Recognition of a Mitsuokella DUF3168 protein by a nanobody

A surface that mixes carboxylates, hydroxyls and hydrocarbon poses a chemical problem: a binder must cover the nonpolar groups while compensating the polar ones for the water they lose. The site studied here, on a DUF3168 domain-containing protein from Mitsuokella, was such a surface, formed by helices and an adjoining strand. All structures and outcomes described here were computed, and none was measured.

Target sequence: MIKRRMPFQALQKATCELLKAYQSAPVYEYVTLNTKPPYLTFGDIHVADAGTKDAAIYTVEMEIYAYSRAHTRREVNEMIDDVATLLSSVGADLNADGYTVVAQDVADATTSPSDVEGYTGRLLAVFQIQDNK

Starting nanobody: QVKLEESGGGLVQAGRSLRLSCAASEHTDNIAVLGWFRQAPGKERESVAVIILKFDLTSYADSVKGRFTISRDNAKKTLYLQMNSLKPEDTAVYYCAAKYRGRLSYDSWGQGTQVTVSS

Predicted structure:
């Protein structure tokens, strides 16, 4: 019996590499109150089993946050636009980890003023991933 | 919306090459992504190759990497797909498509051109 494995690390790694390679804002997995905007970071990653007896398939929802300390919304809007263009147009490559991305899209995105200063963006990426091992 | 017209499809022997063209006219400002897609009988349409203009990023489906090349000629407003080392599995209707800046889905599609690869 092949044990199921969840794609948390493989997907986060591939997505982080894609974002770092092409869009200009820094991408951090860990941030503190001292981390200077602009940057992108990850929020919740939710994985649900959508497999059958014959296929190990997962649905994944991944939050990506953008932070800007600019005095206008333009910077965070552009950060979110760039992330959305990348994630709706280029598939994450998980082949080295033995997964195939069957479907990938952007479900929604929002930009808004931050509570203290600057602007925050949130984007929800969605994936359907098959484990080939 | 941009008007897209594919050409260059046809019947070709396996191992040979074919170049598809997609002419873009009208409303070509603010295009963010151009791409080639294909749909084989009984299968869902799949991405073959895309170019994201802002990043000068080309990306290919695994099944065509090393064999297909996407390119464009800005002066002619034409997108190309050079298809080398064709296989019977490449048989499909090929579509070009465009996505405007700020859009999550492709806004405009060509009519499609048939590519048939015989052994």
């Amino acid at each position: 019996m092949i044990k199921r494995r969840m794609p948390f690390q493989a997907l986060q790694k591939a997505t982080c590499e894609l974002l770092k390679a092409y869009q200009s804002a820094p991408v951090y997995e860990y941030v503190t109150l001292n981390t200077k905007p602009p940057y992108l970071t990850f929020g919740d990653i939710h994985v649900a089993d959508a497999g059958t007896k014959d296929a190990a398939i997962y649905t994944v929802e991944m939050e990506i946050y953008a932070y800007s300390r600019a005095h206008t919304r333009r910077e965070v809007n552009e950060m979110i636009d760039d992330v959305a263009t990348l994630l709706s147009s280029v598939g994450a490559d998980l082949n080295a980890d033995g997964y195939t991305v069957v479907a990938q899209d952007v479900a929604d995105a929002t930009t808004s003023p931050s509570d203290v200063e600057g602007y925050t963006g949130r984007l929800l990426a969605v994936f359907q991933i098959q484990d080939n091992k | 919306q941009v008007k897209l017209e594919e050409s260059g499809g046809g019947l070709v022997q396996a191992g040979r090459s074919l170049r598809l063209s997609c002419a873009a006219s009208e409303h070509t400002d603010n295009i963010a992504v151009l791409g080639w897609f294909r749909q084989a009988p009984g299968k869902e349409r799949e991405s073959v190759a895309v170019i994201i203009l802002k990043f000068d990023l080309t990306s290919y489906a695994d099944s065509v990497k090393g064999r297909f090349t996407i390119s464009r000629d800005n002066a002619k407003k034409t997108l190309y797909l050079q298809m080398n080392s064709l296989k019977p599995e490449d048989t499909a209707v090929y579509y070009c498509a465009a996505k405007y800046r700020g859009r999550l889905s492709y806004d405009s599609w060509g009519q499609g051109t048939q590519v048939t690869v015989s052994s």

Residues are numbered sequentially along each chain, without an antibody numbering scheme. Every swap was made in the binder, and each round was compared with the parent sequence, the best design up to that point.

The first round was K54R+K99A+L104D. Binder Lys54 formed a salt bridge with target Asp82, Lys99 hydrogen-bonded to target Ser88 and Ser89, and Leu104 lay against target Val106. As modelled, the swaps greatly impaired binding, and they were dropped. No reliable pose emerged, but removing hydrogen bonds and putting a carboxylate beside valine were both plausible costs.

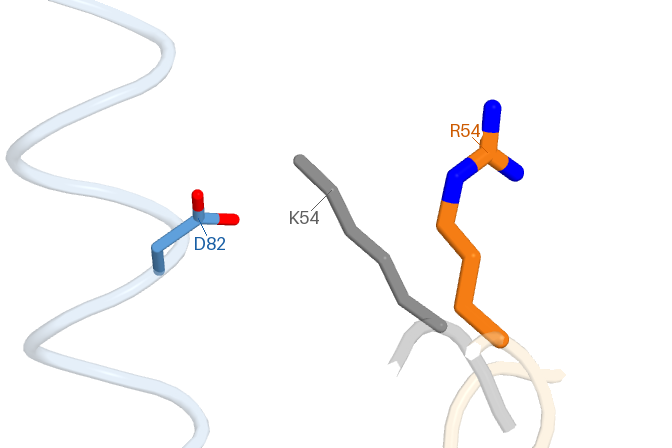
K54R near target Asp82, with the variant laid onto the earlier pose, the old side chain gray, the new one orange and the target blue. Each close-up shows one of several predicted models, with close polar atoms joined by dashes; the text goes by what most predictions agree on, which may be fewer bonds.

Round two was I52N+S59N+L104I. Binder Ile52 covered target Thr85, Leu86, Ser89 and Val90, while Ser59 touched Val90 and Leu104 touched Val106. This set weakened predicted affinity sharply. The binder could not be placed with confidence; asparagine's polar amide may have suited the hydrocarbon around target Val90 poorly.

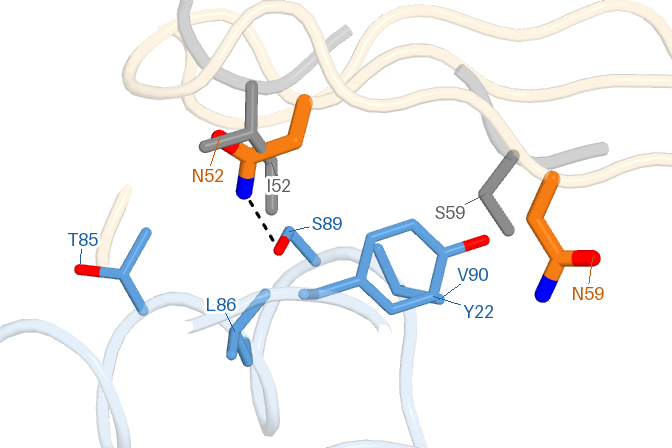
I52N and S59N near target Thr85, Leu86, Ser89 and Val90.

Round three was V50I+F55R+L57M. Binder Val50 grazed target Ser89 and Val90, Phe55 rested on Tyr22, Gln23, Asp82 and Leu86, and Leu57 met Tyr22 and Val90. When these swaps were introduced, predicted binding held about steady, and the parent was kept. Ile50 settled against target Ser89 and Val90, Arg55 hydrogen-bonded to Ser24, and Met57 retained Tyr22. Binder Ile52 lost most of its packing, so gains and losses may have cancelled.

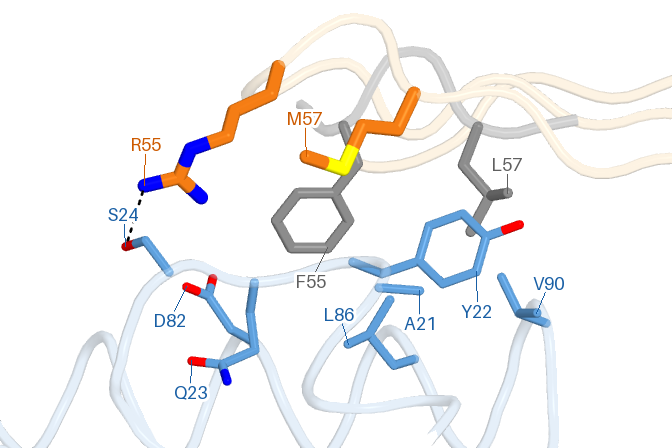
F55R and L57M near target Tyr22, Gln23, Ser24, Leu86 and Val90.

Round four was I52V+S105R. Binder Ile52 lay over target Thr85, Leu86, Ser89 and Val90, and Ser105 had no lasting contact. Once the pair was introduced, the modelled interaction strengthened, and the variant became the parent sequence. Val52 only brushed the helix, but binder Arg105 formed a salt bridge with target Asp105. The new ion pair was the likelier benefit, although neither swap was tried alone.

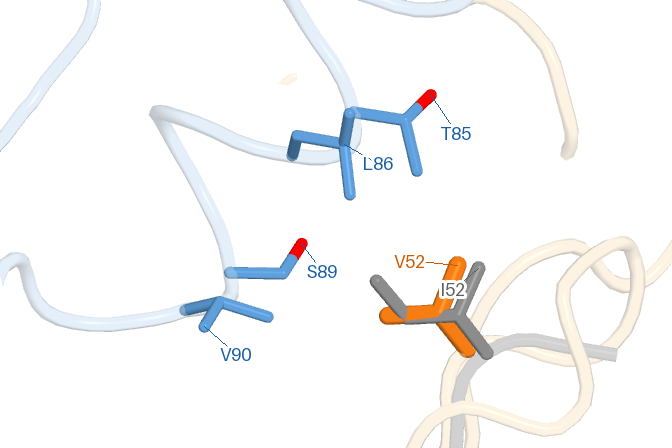
I52V near target Thr85, Leu86, Ser89 and Val90.

Round five was A32R+V50T+F55Y. Binder Ala32 had no stable contact, Val50 skimmed target Ser89, and Phe55 lay on Tyr22, Gln23, Asp82 and Leu86. In silico, affinity fell far below the parent's. There was no trustworthy pose from which to read a cause.

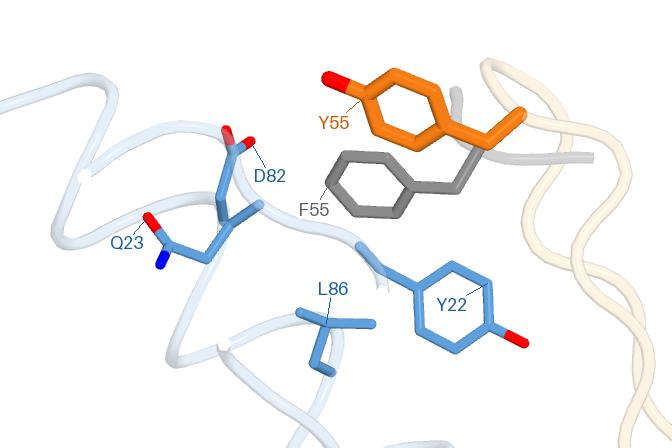
F55Y near target Tyr22, Gln23, Asp82 and Leu86, with the variant laid onto the earlier pose.

Round six was A32R+F55Y, again replacing the idle Ala32 and the phenyl ring beside target Tyr22 and Leu86. In the model, the pair severely impaired binding. Yet Arg32 formed a salt bridge with target Asp81, and Tyr55 hydrogen-bonded to Asp82. Binder Lys54 lost its packing on Asp82 and the ring left Gln23, but these changes hardly explained so large a decline.

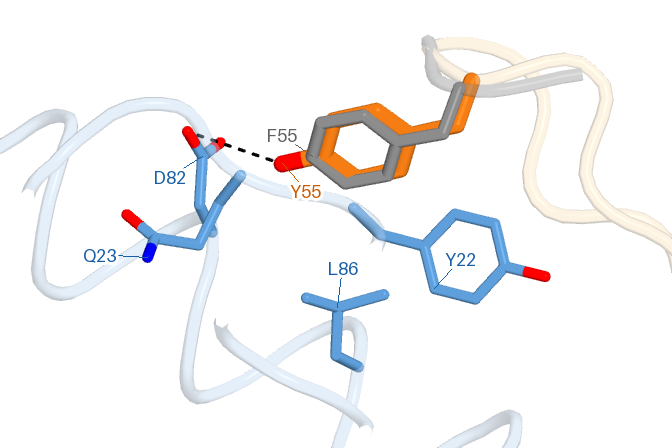
F55Y near target Tyr22, Gln23, Asp82 and Leu86.

Round seven was A32R+V50T, at binder positions offering only Val50's light touch on target Ser89. Predicted affinity again weakened greatly, and no dependable pose was found. Arg32 was common to rounds five through seven, which suggested that this parent accommodated it poorly.

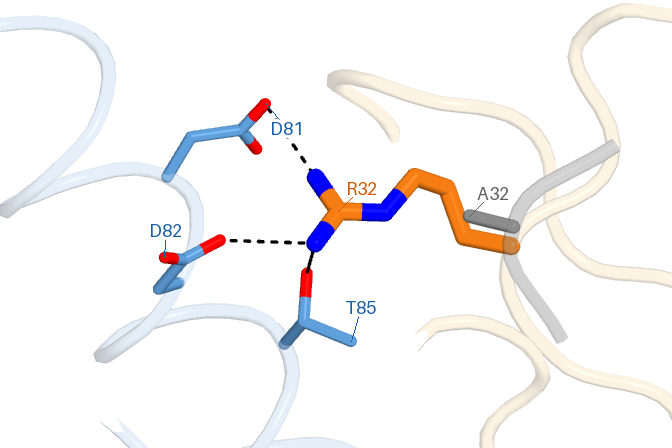
A32R near target Asp81, Asp82 and Thr85.

Round eight was V33A+F55Y. Binder Val33 pressed on target Ser89, and Phe55 still contacted Tyr22, Gln23, Asp82 and Leu86. With these swaps, predicted binding improved, and both were carried forward. Ala33 only grazed the helix, while Tyr55 kept most of the ring's packing and hydrogen-bonded to target Asp82. Binder Val50 and Val52 now rested on Ser89 and Thr85, respectively, and Lys99 exchanged its serine partners for a salt bridge with target Asp81. The smaller residue at 33 may have let the loops reseat.

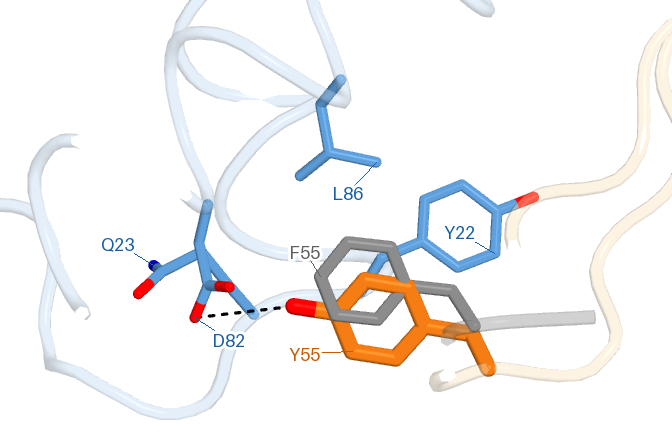
F55Y near target Tyr22, Gln23, Asp82 and Leu86.

Round nine was Y55A+L104H. Binder Tyr55 touched target Tyr22, Gln23 and Leu86 and hydrogen-bonded to Asp82, while Leu104 lay on Val106 and Asp108. Once both were replaced, the computed interaction weakened drastically. No credible pose remained. Alanine could supply neither ring nor hydroxyl, although the histidine may have shared the blame.

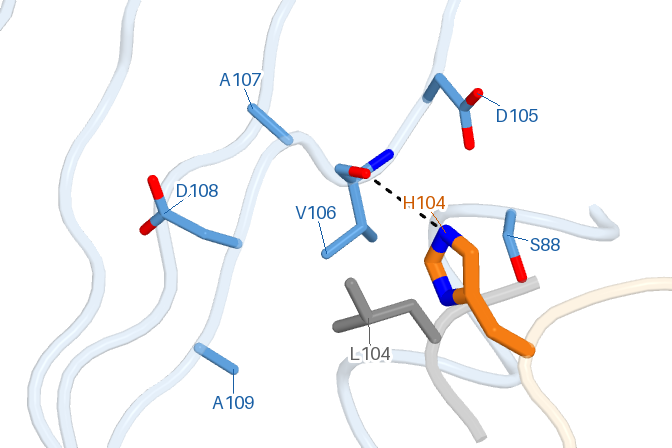
L104H near target Val106, Ala107 and Asp108.

Round ten was S59V+L104H, altering the binder's contacts with target Val90 and with Val106 and Asp108. In silico, affinity declined steeply. Val59 kept Val90, but His104 held only Val106. Binder Tyr55, Leu57 and Tyr106 also lost packing, hinting at a shift across the interface. The more polar imidazole may have fitted the strand less well than leucine.

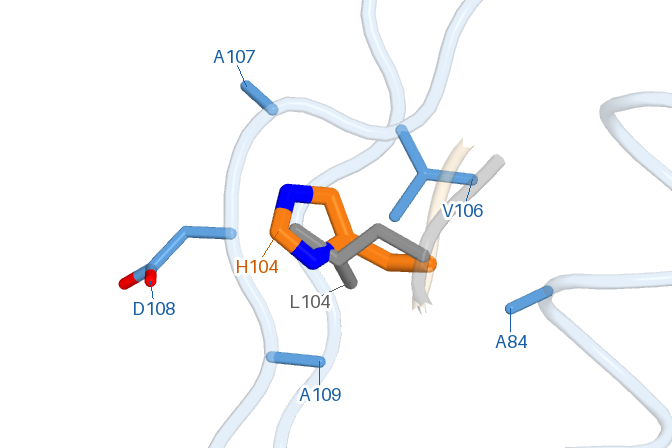
L104H near target Ala84, Val106 and Asp108.

Round eleven was V50T+Y100I+L104W. Binder Val50 rested on target Ser89, Tyr100 brushed Asp81, and Leu104 covered Val106 and Asp108. As modelled, the set badly impaired binding. Thr50 gained a hydrogen bond to the target's Ser89 backbone, Ile100 found no partner, and Trp104 touched Ala84 and Val106. Binder Lys99 lost its bridge to Asp81 and Arg105 its hydrogen bond to the Val106 backbone, perhaps because the bulky indole displaced CDR3.

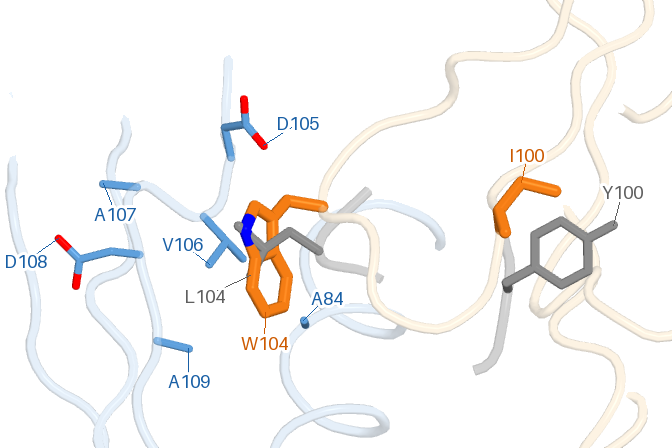
L104W and Y100I near target Ala84, Asp105, Val106 and Asp108.

Round twelve was K99F+Y100S. Binder Lys99 paired with target Asp81 and hydrogen-bonded to Thr85, and Tyr100 grazed Asp81. The swaps weakened predicted affinity and were not kept. Phe99 spread over target Ala84, Thr85 and Ser88, while Ser100 made no steady contact and binder Tyr106 left Ser89. The new packing may not have repaid the loss of the salt bridge and of Tyr100.

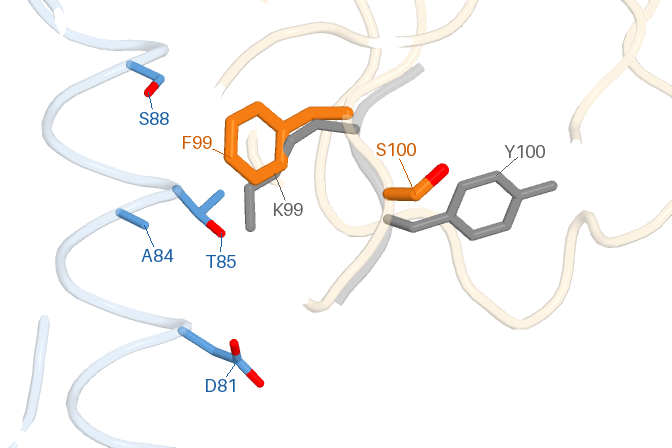
K99F and Y100S near target Asp81, Ala84, Thr85 and Ser88.

Round thirteen was L57W+R101F. Binder Leu57 touched target Tyr22 and Val90, and Arg101 lay against Asp81. When the aromatic residues were introduced, predicted binding declined sharply. The pose was uncertain, leaving crowding at 57 and loss of positive charge near target Asp81 as possible causes.

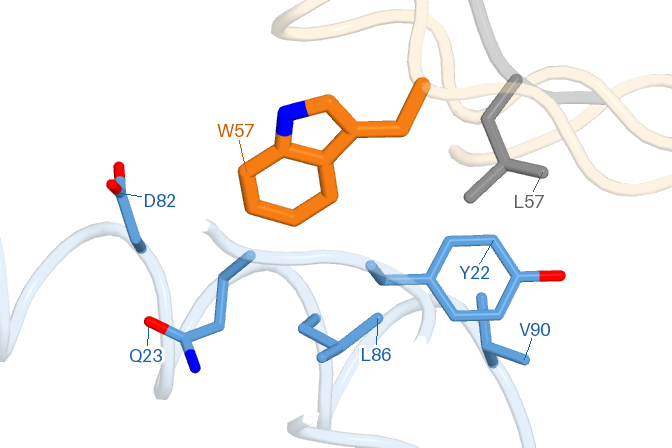
L57W near target Tyr22, Leu86 and Val90.

Round fourteen was A32R+V50T+K99F. Binder Ala32 skimmed target Thr85, Val50 rested on Ser89, and Lys99 engaged Asp81 and Thr85. Once these were introduced, the modelled interaction strengthened, and the variant became the parent. Arg32 formed salt bridges with target Glu78 and Asp82, Thr50 hydrogen-bonded to the Ser89 backbone, and Phe99 covered Ala84, Thr85 and Ser88. Binder Lys54 also reached Glu78. Each swap had appeared in a losing variant, so context evidently mattered. Arg32 may have replaced the charge of Lys99, with Ala33 or the removal of that lysine making room for it.

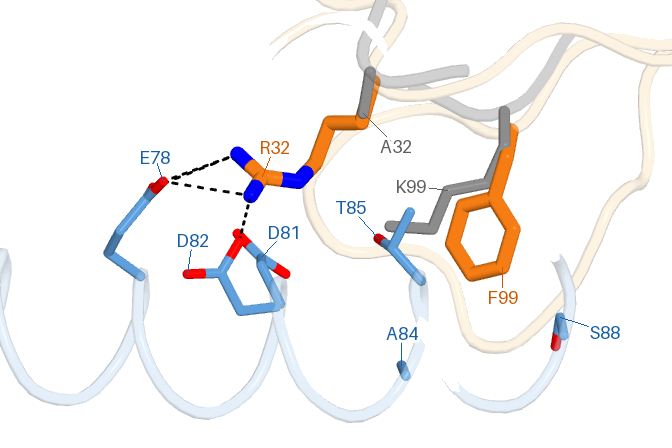
K99F and A32R near target Glu78, Asp81, Asp82, Ala84, Thr85 and Ser88.

Round fifteen was V52I+Y55F, restoring starting residues. Binder Val52 touched target Thr85, while Tyr55 lay on Tyr22, Gln23 and Asp82 and hydrogen-bonded to the last. In silico, affinity declined relative to the parent. Both new side chains reached target Leu86, and Ile52 added Ser89, but the hydrogen bond was gone. The extra packing may have been worth less than that bond.

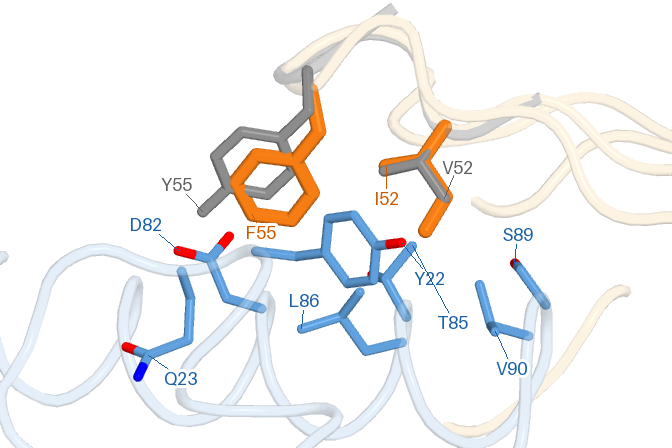
Y55F and V52I near target Tyr22, Asp82, Thr85, Leu86 and Ser89.

Round sixteen was T50N+S59F. Binder Thr50 hydrogen-bonded to the target's Ser89 backbone, and Ser59 touched Val90. In the model, the pair greatly impaired binding. Asn50 stayed against Ser89 without the hydrogen bond, and Phe59 reached target Tyr22 and Val90. Binder Tyr55 lost its packing on Tyr22 and Asp82, and Leu57 left Val90, suggesting that the added ring crowded its neighbours.

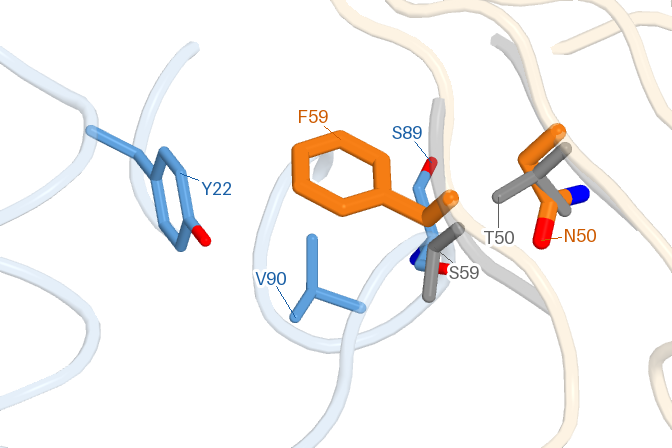
S59F and T50N near target Tyr22, Ser89 and Val90.

The best design overall came from round fourteen and carried A32R+V33A+V50T+I52V+F55Y+K99F+S105R. It was predicted to bind far better than the starting nanobody, with a confidently modelled interface.

Final nanobody: QVKLEESGGGLVQAGRSLRLSCAASEHTDNIRALGWFRQAPGKERESVATIVLKYDLTSYADSVKGRFTISRDNAKKTLYLQMNSLKPEDTAVYYCAAFYRGRLRYDSWGQGTQVTVSS

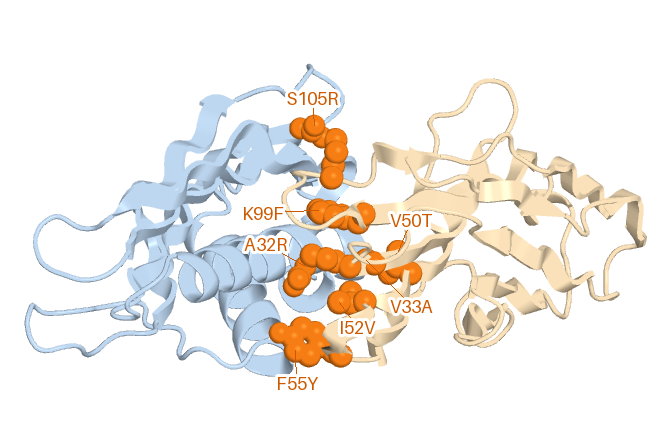
The final complex, with the target pale blue, the binder pale orange and side chains that differ from the start as orange spheres.

For this target, the predictions favored positive charge facing the carboxylates: binder Arg32 and Lys54 at target Glu78 and Asp82, Arg101 at Asp81, and Arg105 at Asp105. They favored Phe99 over target Ala84, Thr85 and Ser88, and hydroxyls with defined partners, Tyr55 at Asp82 and Thr50 at the Ser89 backbone. Compact binder residues at 33, 52 and 59 suited the helix, with Leu57 against target Tyr22 and Val90 and Leu104 against Val106.

The predictions disfavored variants that replaced binder Leu104 or Tyr100, put large rings at 57 or 59, or placed asparagine at 50, 52 or 59. Arg32 was favored only in the company of Ala33, Thr50, Tyr55 and Phe99. Because swaps always came in groups, these preferences applied to combinations more firmly than to any single residue.